Designing an antibody Fv against a DUF1858 protein from Bryobacterales

The target is a DUF1858 domain-containing protein from Bryobacterales, and the sequence used here may be just one domain of it. The site is a largely helical surface that mixes small aliphatic side chains with acidic ones and includes a histidine in an adjoining loop.

Target sequence: MFRFDHLIRRDMIIREVKQRYPDTVPVFEALHFRTPCDDCDIETVARKNGLNTLDVVTALNEAAFGTKTESEENANNQ

Starting Fv: VH: QVQLQQSGAELVRPGTSVKVSCKASGYNIAAYTAEWIKQRPGQGLEWIGVIFLLVGYINYNEKFRVKATLTADKSSSTAYMQLSSLTSDDSAVYFCARYPFDYWGQGTLVTVSA VL: DIVMTQAAPSVPVTPGESVSISCRSSKSLTEGNGTTYLFWFLQRPGQSPQVLIYRLTTRASGVPDRFSGSGSGTAFTLRISRVEAEDVGVYYCMQNFEPPHTFGSGTRLEIK

Modelled complex:
């Protein structure tokens, strides 16, 4: 039982990632890509800004999914 | 709950260095930026720079590029700013914050006195 | 560097009335997708700055709806309706369009 539908990938288009995963918007904004391109994939923009694509994708997945494990968070808080 | 707690006030002599810390609690410090801002007494705000650990991104205001060094340690959940070759112009309150500036540390007063 | 100008160093206000604080940028803060990277902060006496508005019009969490941002291009306004005593402090605009991020010089809100 694999959850591949919860993984942001380097070939995804930035506009679609922002729309589907709004919590990623602050990550894109914090990086202030010199040549922003919402219709580019994540890899293209990361490489143009001299960033490691895997590191960027990891940060995006952390923003989208990492702080939203409600079952773990609720158990820890209850 | 998200909190940023900064190290205490510093009274230091010219020509020395100081390291200000900013401890994050309630979130993964590596997954957010640490932004540093200077405020001289009775004056406005200046952006010093940013570190984003998980992305491996550091960027400085050119005015501070030689003066400030930004680091962070995920295991202690702490961001650091070191100021070098201190002069009286470096006397200020220094803030840490995270993007989009919804959380700020309480500020650290640095006083450089002969 | 983008220069942010707040021409009024202070603005007096009577509690319960409305006030506007102005800010101008030396360059457009709007990118091609229409987003304008203009922030407003309040710094109350003895406190850290607090974000009120980001991206020109979006109120930060917990900020009352009597605070609103507007503007376009290079001219921006923070409107505060029904001013309360706790609103006193210094208001800064800031651009997050390109590094180095820069602040206006601040506008102090003063009770008459």
């Amino acid at each position: 039982m694999f959850r591949f539908d919860h993984l942001i990938r380097r070939d995804m288009i930035i506009r679609e990632v922002k729309q589907r995963y709004p919590d990623t918007v602050p990550v894109f904004e914090a990086l202030h890509f010199r040549t922003p391109c919402d219709d580019c994939d994540i890899e293209t923009v990361a490489r143009k800004n001299g960033l490691n694509t895997l590191d960027v994708v990891t940060a995006l997945n952390e923003a989208a999914f990492g702080t939203k494990t409600e079952s773990e968070e609720n158990a820890n808080n209850q | 709950q998200v909190q940023l707690q900064q190290s205490g006030a510093e009274l230091v002599r010219p020509g020395t260095s100081v390291k200000v810390s900013c401890k994050a609690s309630g979130y993964n410090i590596a997954a957010y930026t640490a932004e540093w801002i200077k405020q001289r007494p009775g004056q406005g705000l200046e952006w010093i720079g940013v570190i984003f650990l998980l992305v491996g991104y550091i960027n400085y205001n050119e005015k501070f590029r030689v003066k400030a060094t930004l680091t962070a340690d995920k295991s202690s959940s702490t961001a650091y700013m070191q100021l070098s070759s201190l002069t009286s112009d470096d006397s200020a309150v220094y803030f840490c914050a995270r993007y989009p500036f919804d959380y700020w540390g309480q500020g650290t007063l640095v006083t450089v006195s002969a | 560097d983008i220069v942010m100008t707040q021409a009024a160093p202070s603005v007096p206000v009577t509690p319960g009335e409305s006030v506007s604080i102005s800010c101008r940028s030396s360059k457009s803060l709007t990118e091609g997708n229409g987003t304008t990277y203009l922030f407003w902060f309040l710094q109350r006496p003895g406190q850290s700055p607090q974000v009120l508005i980001y991206r020109l019009t979006t109120r930060a969490s917990g900020v009352p709806d009597r605070f609103s941002g507007s503007g376009s291009g290079t001219a921006f306004t923070l409107r505060i309706s029904r001013v309360e005593a706790e609103d006193v402090g210094v208001y800064y605009c800031m651009q997050n369009f390109e590094p180095p991020h820069t602040f206006g010089s601040g506008t102090r809100l003063e009770i008459k």

All the structures and binding outcomes here come from a structure prediction model, and none has been measured. Antibody residues carry H: or L: for the heavy or light chain and are numbered sequentially along each chain, while target residues have no prefix.

In the starting complex, CDR-H2 covers the aliphatic surface. H:Phe52 lies against Val27, Ala30 and Leu31, H:Leu54 against Thr58 and Ala59, and H:Val55 and H:Tyr57 against Leu31 and Leu51. Glu29 takes a hydrogen bond from H:Tyr99, pairs with L:Arg55 and leans on L:Tyr37. CDR-L3 surrounds His32, while H:Ala31 meets Glu62 and L:Asn33 hydrogen-bonds to Asp38.

The first mutant, L:N96S/L:F97Y/L:H101Y, scores above the starting Fv and becomes the best design so far. All three swaps are in CDR-L3, around His32. L:Asn96 hydrogen-bonds to that histidine, whereas the shorter serine only grazes it. In exchange, L:Tyr101 keeps the packing of L:His101 and adds a hydrogen bond, so a single side chain now does both jobs. Position L:97 stays peripheral with either ring. L:Tyr101 is a plausible source of the gain, though the swaps cannot be separated.

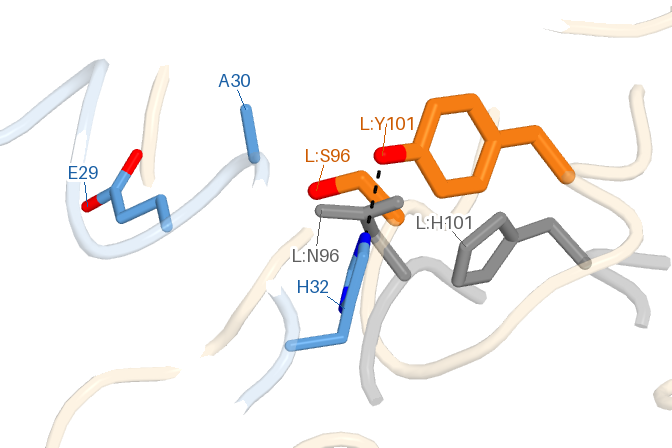
L:H101Y and L:N96S near Glu29, Ala30 and His32, with old side chains in gray, new ones in orange and target residues in blue. Here and below, any dashes link polar atoms that lie close in one sampled model; only those that persist from model to model count as bonds in the text.

On that background, H:Y99L/L:Y101E is predicted to be severely damaging. The mutant cannot be placed reliably on the target, so we can only consider what it removes. H:Tyr99, in CDR-H3, lies across Pro26, Glu29 and Ala30, and leucine has neither its flat ring nor its hydroxyl. Glutamate at L:101 takes away the ring next to His32 and brings negative charge toward an already acidic site.

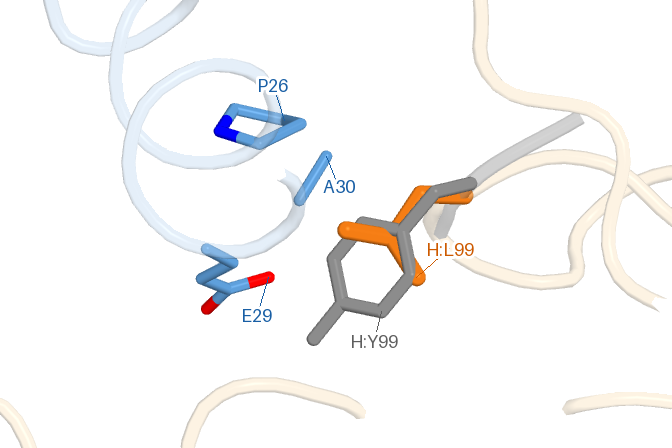
H:Y99L beside Pro26, Glu29 and Ala30 of the target.

H:L54Y/H:P100V comes out behind in the prediction. Tyrosine at H:54 retains the leucine's contacts with Thr58 and Ala59 and extends to Glu62. In CDR-H3, valine rests against Pro26, which H:Pro100 hardly reaches. These added contacts do not explain the loss. Perhaps the proline's constrained backbone helps to shape this very short loop.

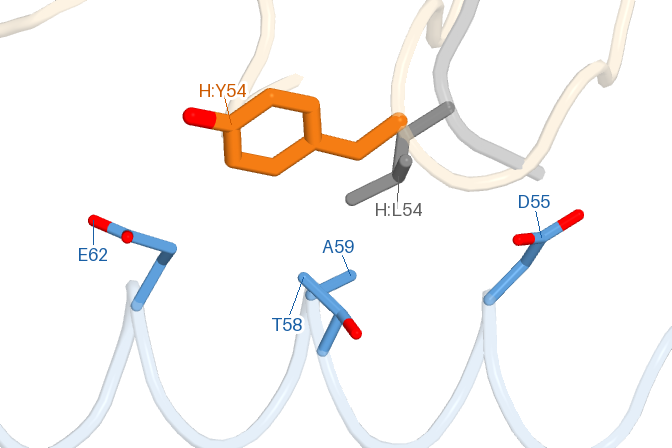
H:L54Y with target residues Asp55, Thr58, Ala59 and Glu62.

The mutant H:F52L/L:E31T/L:Y97T underperforms in silico. In the best design so far, H:Phe52 spans Val27, Leu31 and Ala59, but the smaller leucine holds only Leu31. The light-chain positions remain marginal, L:31 near Pro36 and L:97 near His32. Elsewhere, H:Asn28 gains a hydrogen bond to Glu62 and H:Tyr99 loses its bond to Glu29. That lost bond or the thinner packing could be responsible, but no single swap can be blamed.

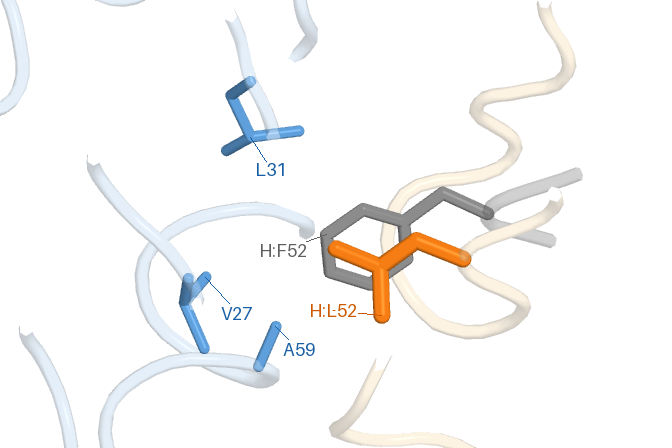
H:F52L facing Val27, Leu31 and Ala59 of the target.

H:P100Y/L:Y101L is computed to be unfavorable. The new tyrosine in CDR-H3 settles against Pro26 and Glu29 and hydrogen-bonds to the glutamate, but its neighbor H:Tyr99 comes away from Pro26, so part of the new packing merely replaces the old. Meanwhile, leucine at L:101 gives up the hydrogen bond to His32 and nearly all contact with it. Extra bonding to Glu29 apparently does not make up for these changes.

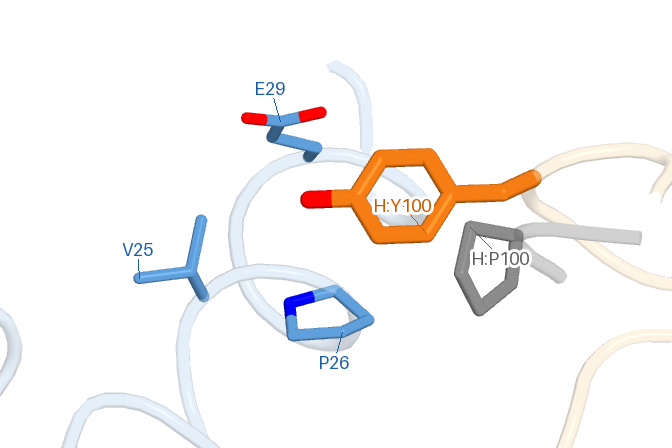
H:P100Y alongside target residues Val25, Pro26 and Glu29.

With H:F52N/H:Y99W, the design scores far below the best so far, and no dependable binding mode emerges. Asparagine puts a small polar amide where phenylalanine covers aliphatic side chains. Tryptophan keeps H:99 aromatic, but it is bulkier and has no hydroxyl to offer Glu29. Either swap could be costly.

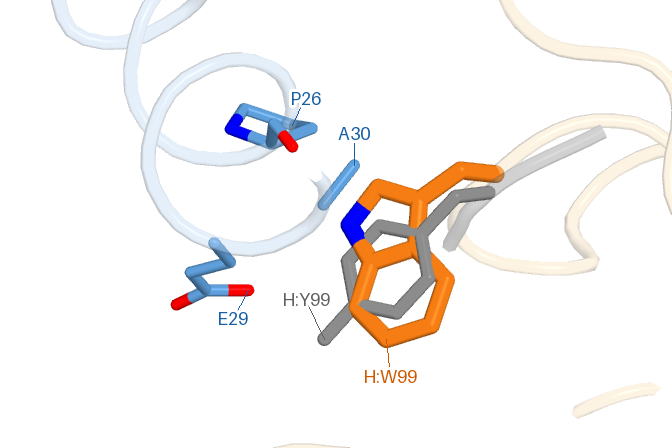
H:Y99W superimposed on the earlier design's pose, with target residues Pro26, Glu29 and Ala30.

H:F52L/H:L54G/L:E31K comes out far behind in the prediction. H:Leu52 again reaches only Leu31, and glycine at H:54 abandons Thr58 and Ala59, just brushing Asp55. H:Val55 also slips off Leu31, while the new lysine in CDR-L1 makes only glancing contact with His32. The likely trouble is that CDR-H2 sheds much of its packing at once, and glycine may loosen the loop as well.

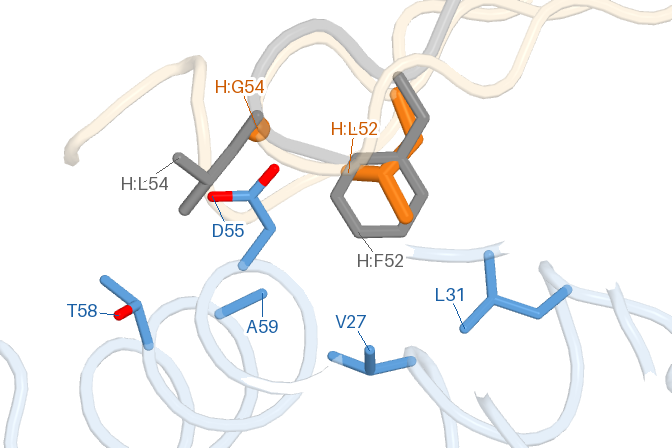
H:F52L and H:L54G opposite Val27, Leu31, Asp55, Thr58 and Ala59 of the target.

The pair H:N28Y/H:V55Y is computed to be strongly unfavorable, with no trustworthy complex to inspect. H:Asn28 sits in CDR-H1 at the fringe of the site, near Glu62. H:Val55, by contrast, nestles among Leu31, Leu51 and Val56, and I suspect that a tyrosine is too large for that hydrophobic cluster.

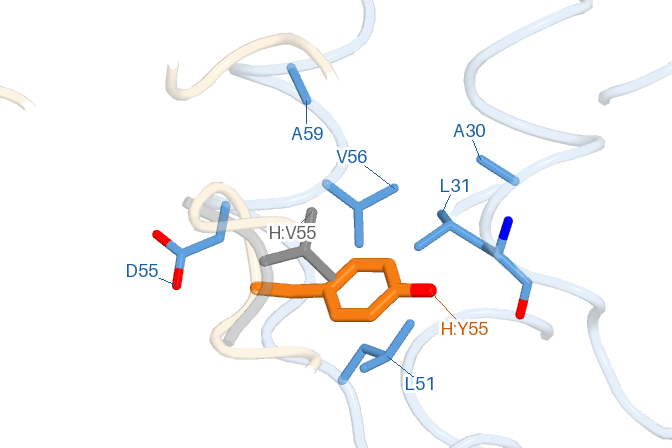
H:V55Y overlaid on the earlier design's pose, among target residues Leu31, Leu51, Asp55 and Val56.

H:N28K/H:V55M/L:R55Y also underperforms by a wide margin in silico, and its placement is uncertain. Tyrosine at L:55 in CDR-L2 cannot reproduce the arginine's salt bridge to Glu29. Methionine keeps H:55 hydrophobic, but it is longer and more flexible than valine. Both seem likelier causes than the lysine at the rim.

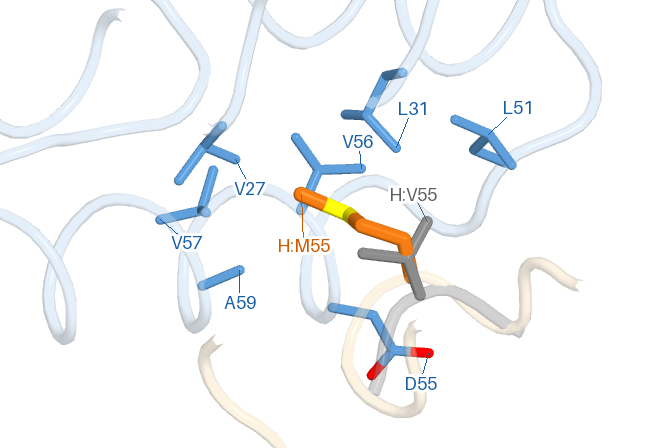
H:V55M set onto the earlier design's pose, near target residues Leu31, Leu51, Asp55 and Val56.

H:L54Q/L:P99L is predicted to be advantageous, and both swaps join the best design so far. Glutamine preserves the packing against Thr58 and Ala59, and it also lies along Asp55 and hydrogen-bonds to it. A methylene stem with an amide tip seems well suited to this partly polar stretch of helix. In CDR-L3, leucine sits against His32 as the proline does. The visible gain is at H:54, although L:Leu99 may contribute too.

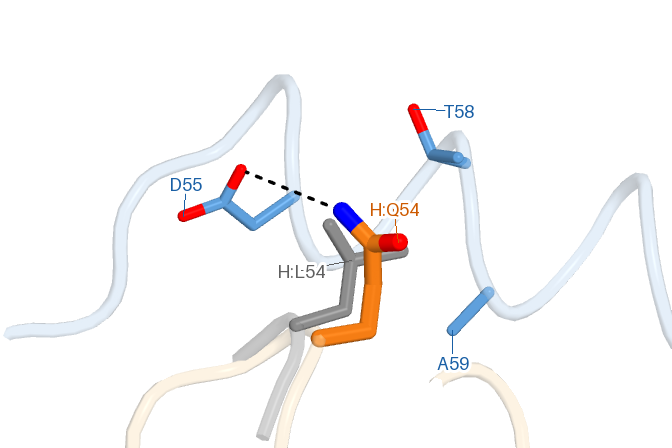
H:L54Q next to Asp55, Thr58 and Ala59 of the target.

Built on that design, H:Y57W/L:Y37S/L:Y101W scores far below it. Tryptophan at H:57 in CDR-H2 presses against Ala30, Leu31 and His32, which the tyrosine only skims. However, serine in CDR-L1 loses the contact that L:Tyr37 makes with Glu29, and tryptophan at L:101 stays against His32 without the hydrogen bond. H:Val55 also trades Leu51 for Asp55 and Val56. My reading is that added aromatic surface cannot compensate for the losses around Glu29 and His32.

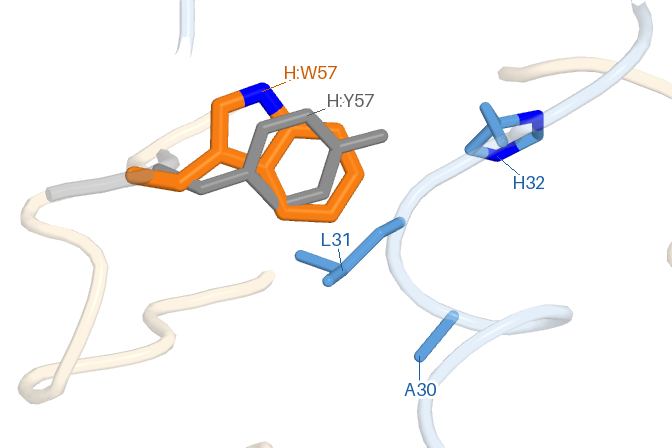
H:Y57W with target residues Ala30, Leu31 and His32.

The CDR-H1 mutant H:N28Y/H:A31I falls behind in the prediction. In the best design so far, both H:Asn28 and H:Ala31 rest on Glu62. Tyrosine finds no stable partner, and isoleucine reaches nothing beyond the same glutamate. H:Val55 again shifts away from Leu51 toward Asp55 and Val56. Extra bulk appears to buy nothing along this edge.

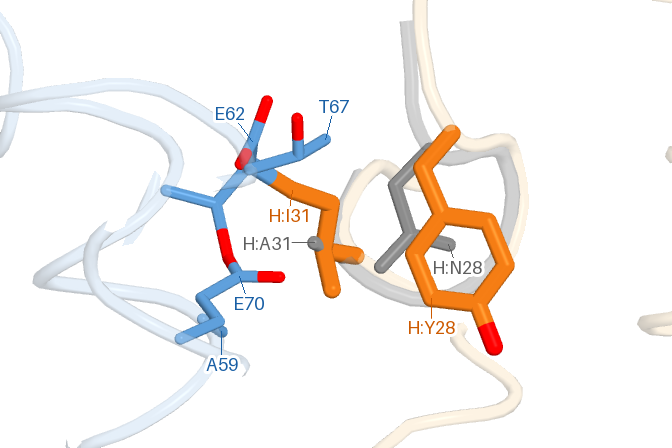
H:A31I and H:N28Y near Ala59, Glu62, Thr67 and Glu70 of the target.

H:T33A/H:F52L outperforms the best design so far in silico and takes its place. Position H:33 in CDR-H1 scarcely meets Ala30 as either threonine or alanine, and H:Leu52 once more keeps Leu31 while giving up Val27 and Ala59. The gains are indirect: H:Asn28 exchanges packing for a hydrogen bond to Glu62, and H:Val55 adds Val56. The smaller side chains may let the loops settle differently, but the contacts at the swapped positions do not explain the result. Since H:F52L also appears in two mutants that score lower, its effect must be read together with the accompanying swaps.

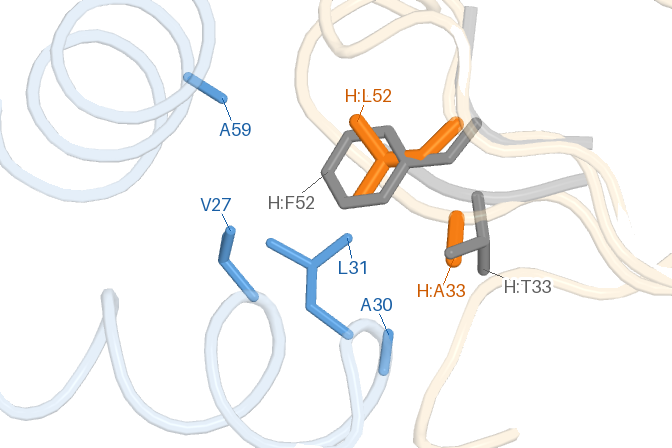
H:F52L and H:T33A beside target residues Val27, Ala30, Leu31 and Ala59.

From there, H:Y32F/H:V55K is predicted to be very damaging, and the Fv finds no convincing position on the target. H:Tyr32 in CDR-H1 rests against Ala63, and phenylalanine removes only its hydroxyl. Lysine at H:55 is the stronger suspect, because it would push a long, charged side chain in among Leu31, Leu51 and Val56.

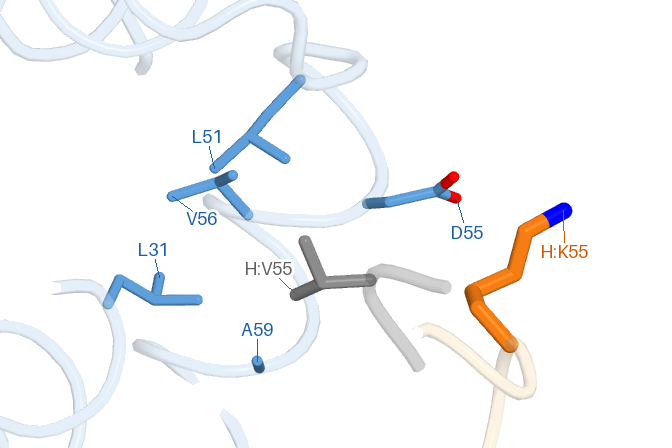
H:V55K placed on the earlier design's pose, with target residues Leu31, Leu51, Asp55 and Val56.

H:Y32V/H:Y99V is computed to be highly unfavorable, again without a reliable complex. Valine is probably too short to replace the ring against Ala63 or the one across Pro26, Glu29 and Ala30, and its side chain cannot hydrogen-bond. Every mutant lacking H:Tyr99 scores far lower, although each also carries another swap.

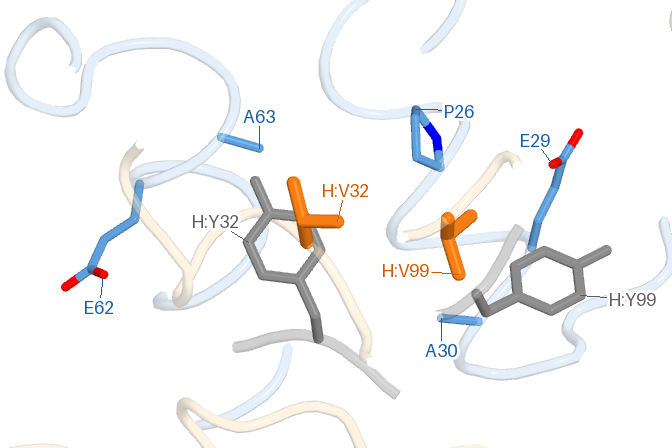
H:Y99V and H:Y32V mapped onto the earlier design's pose, with target residues Pro26, Glu29, Ala30, Glu62 and Ala63.

The best design overall combines H:T33A/H:F52L/H:L54Q with L:N96S/L:F97Y/L:P99L/L:H101Y. It scores far above the starting Fv, and its interface is predicted with confidence.

Final Fv: VH: QVQLQQSGAELVRPGTSVKVSCKASGYNIAAYAAEWIKQRPGQGLEWIGVILLQVGYINYNEKFRVKATLTADKSSSTAYMQLSSLTSDDSAVYFCARYPFDYWGQGTLVTVSA VL: DIVMTQAAPSVPVTPGESVSISCRSSKSLTEGNGTTYLFWFLQRPGQSPQVLIYRLTTRASGVPDRFSGSGSGTAFTLRISRVEAEDVGVYYCMQSYELPYTFGSGTRLEIK

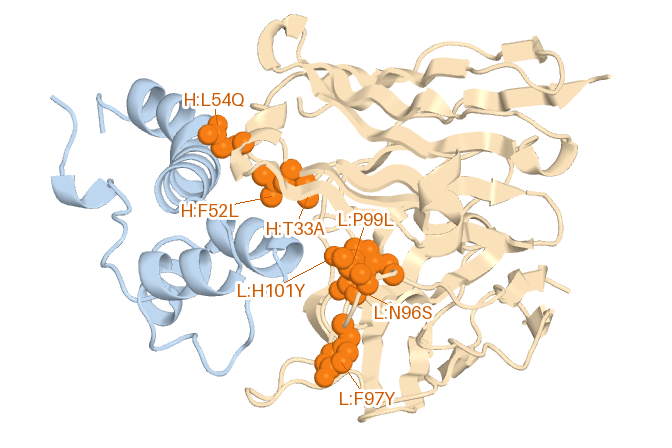
The whole final complex, with the target in pale blue, the Fv in pale orange and side chains that differ from the start as orange spheres.

Because the swaps always come in groups, the preferences at individual positions are inferences. The predictions favor a binder that engages Glu29, His32 and the hydrophobic patch around Leu31 together. For Glu29, that means a tyrosine at H:99 that hydrogen-bonds while covering Pro26 and Ala30, an arginine at L:55 for the salt bridge and an aromatic ring at L:37, with proline retained at H:100. For His32, they favor a tyrosine at L:101 that both packs and hydrogen-bonds, beside a nonpolar residue at L:99.

On the hydrophobic patch, the predictions favor a compact valine at H:55 and leucine or phenylalanine at H:52, depending on the other residues present. H:54 needs enough side chain to cover Thr58 and Ala59, which glutamine supplies, although its bond to Asp55 does not persist in the final model. Small residues at H:28 and H:31 suit Glu62, with H:Tyr32 against Ala63. The changes to avoid are bulk or charge at H:55, stripping CDR-H2 of its packing, and giving up the partners of Glu29 or His32 for extra contact elsewhere.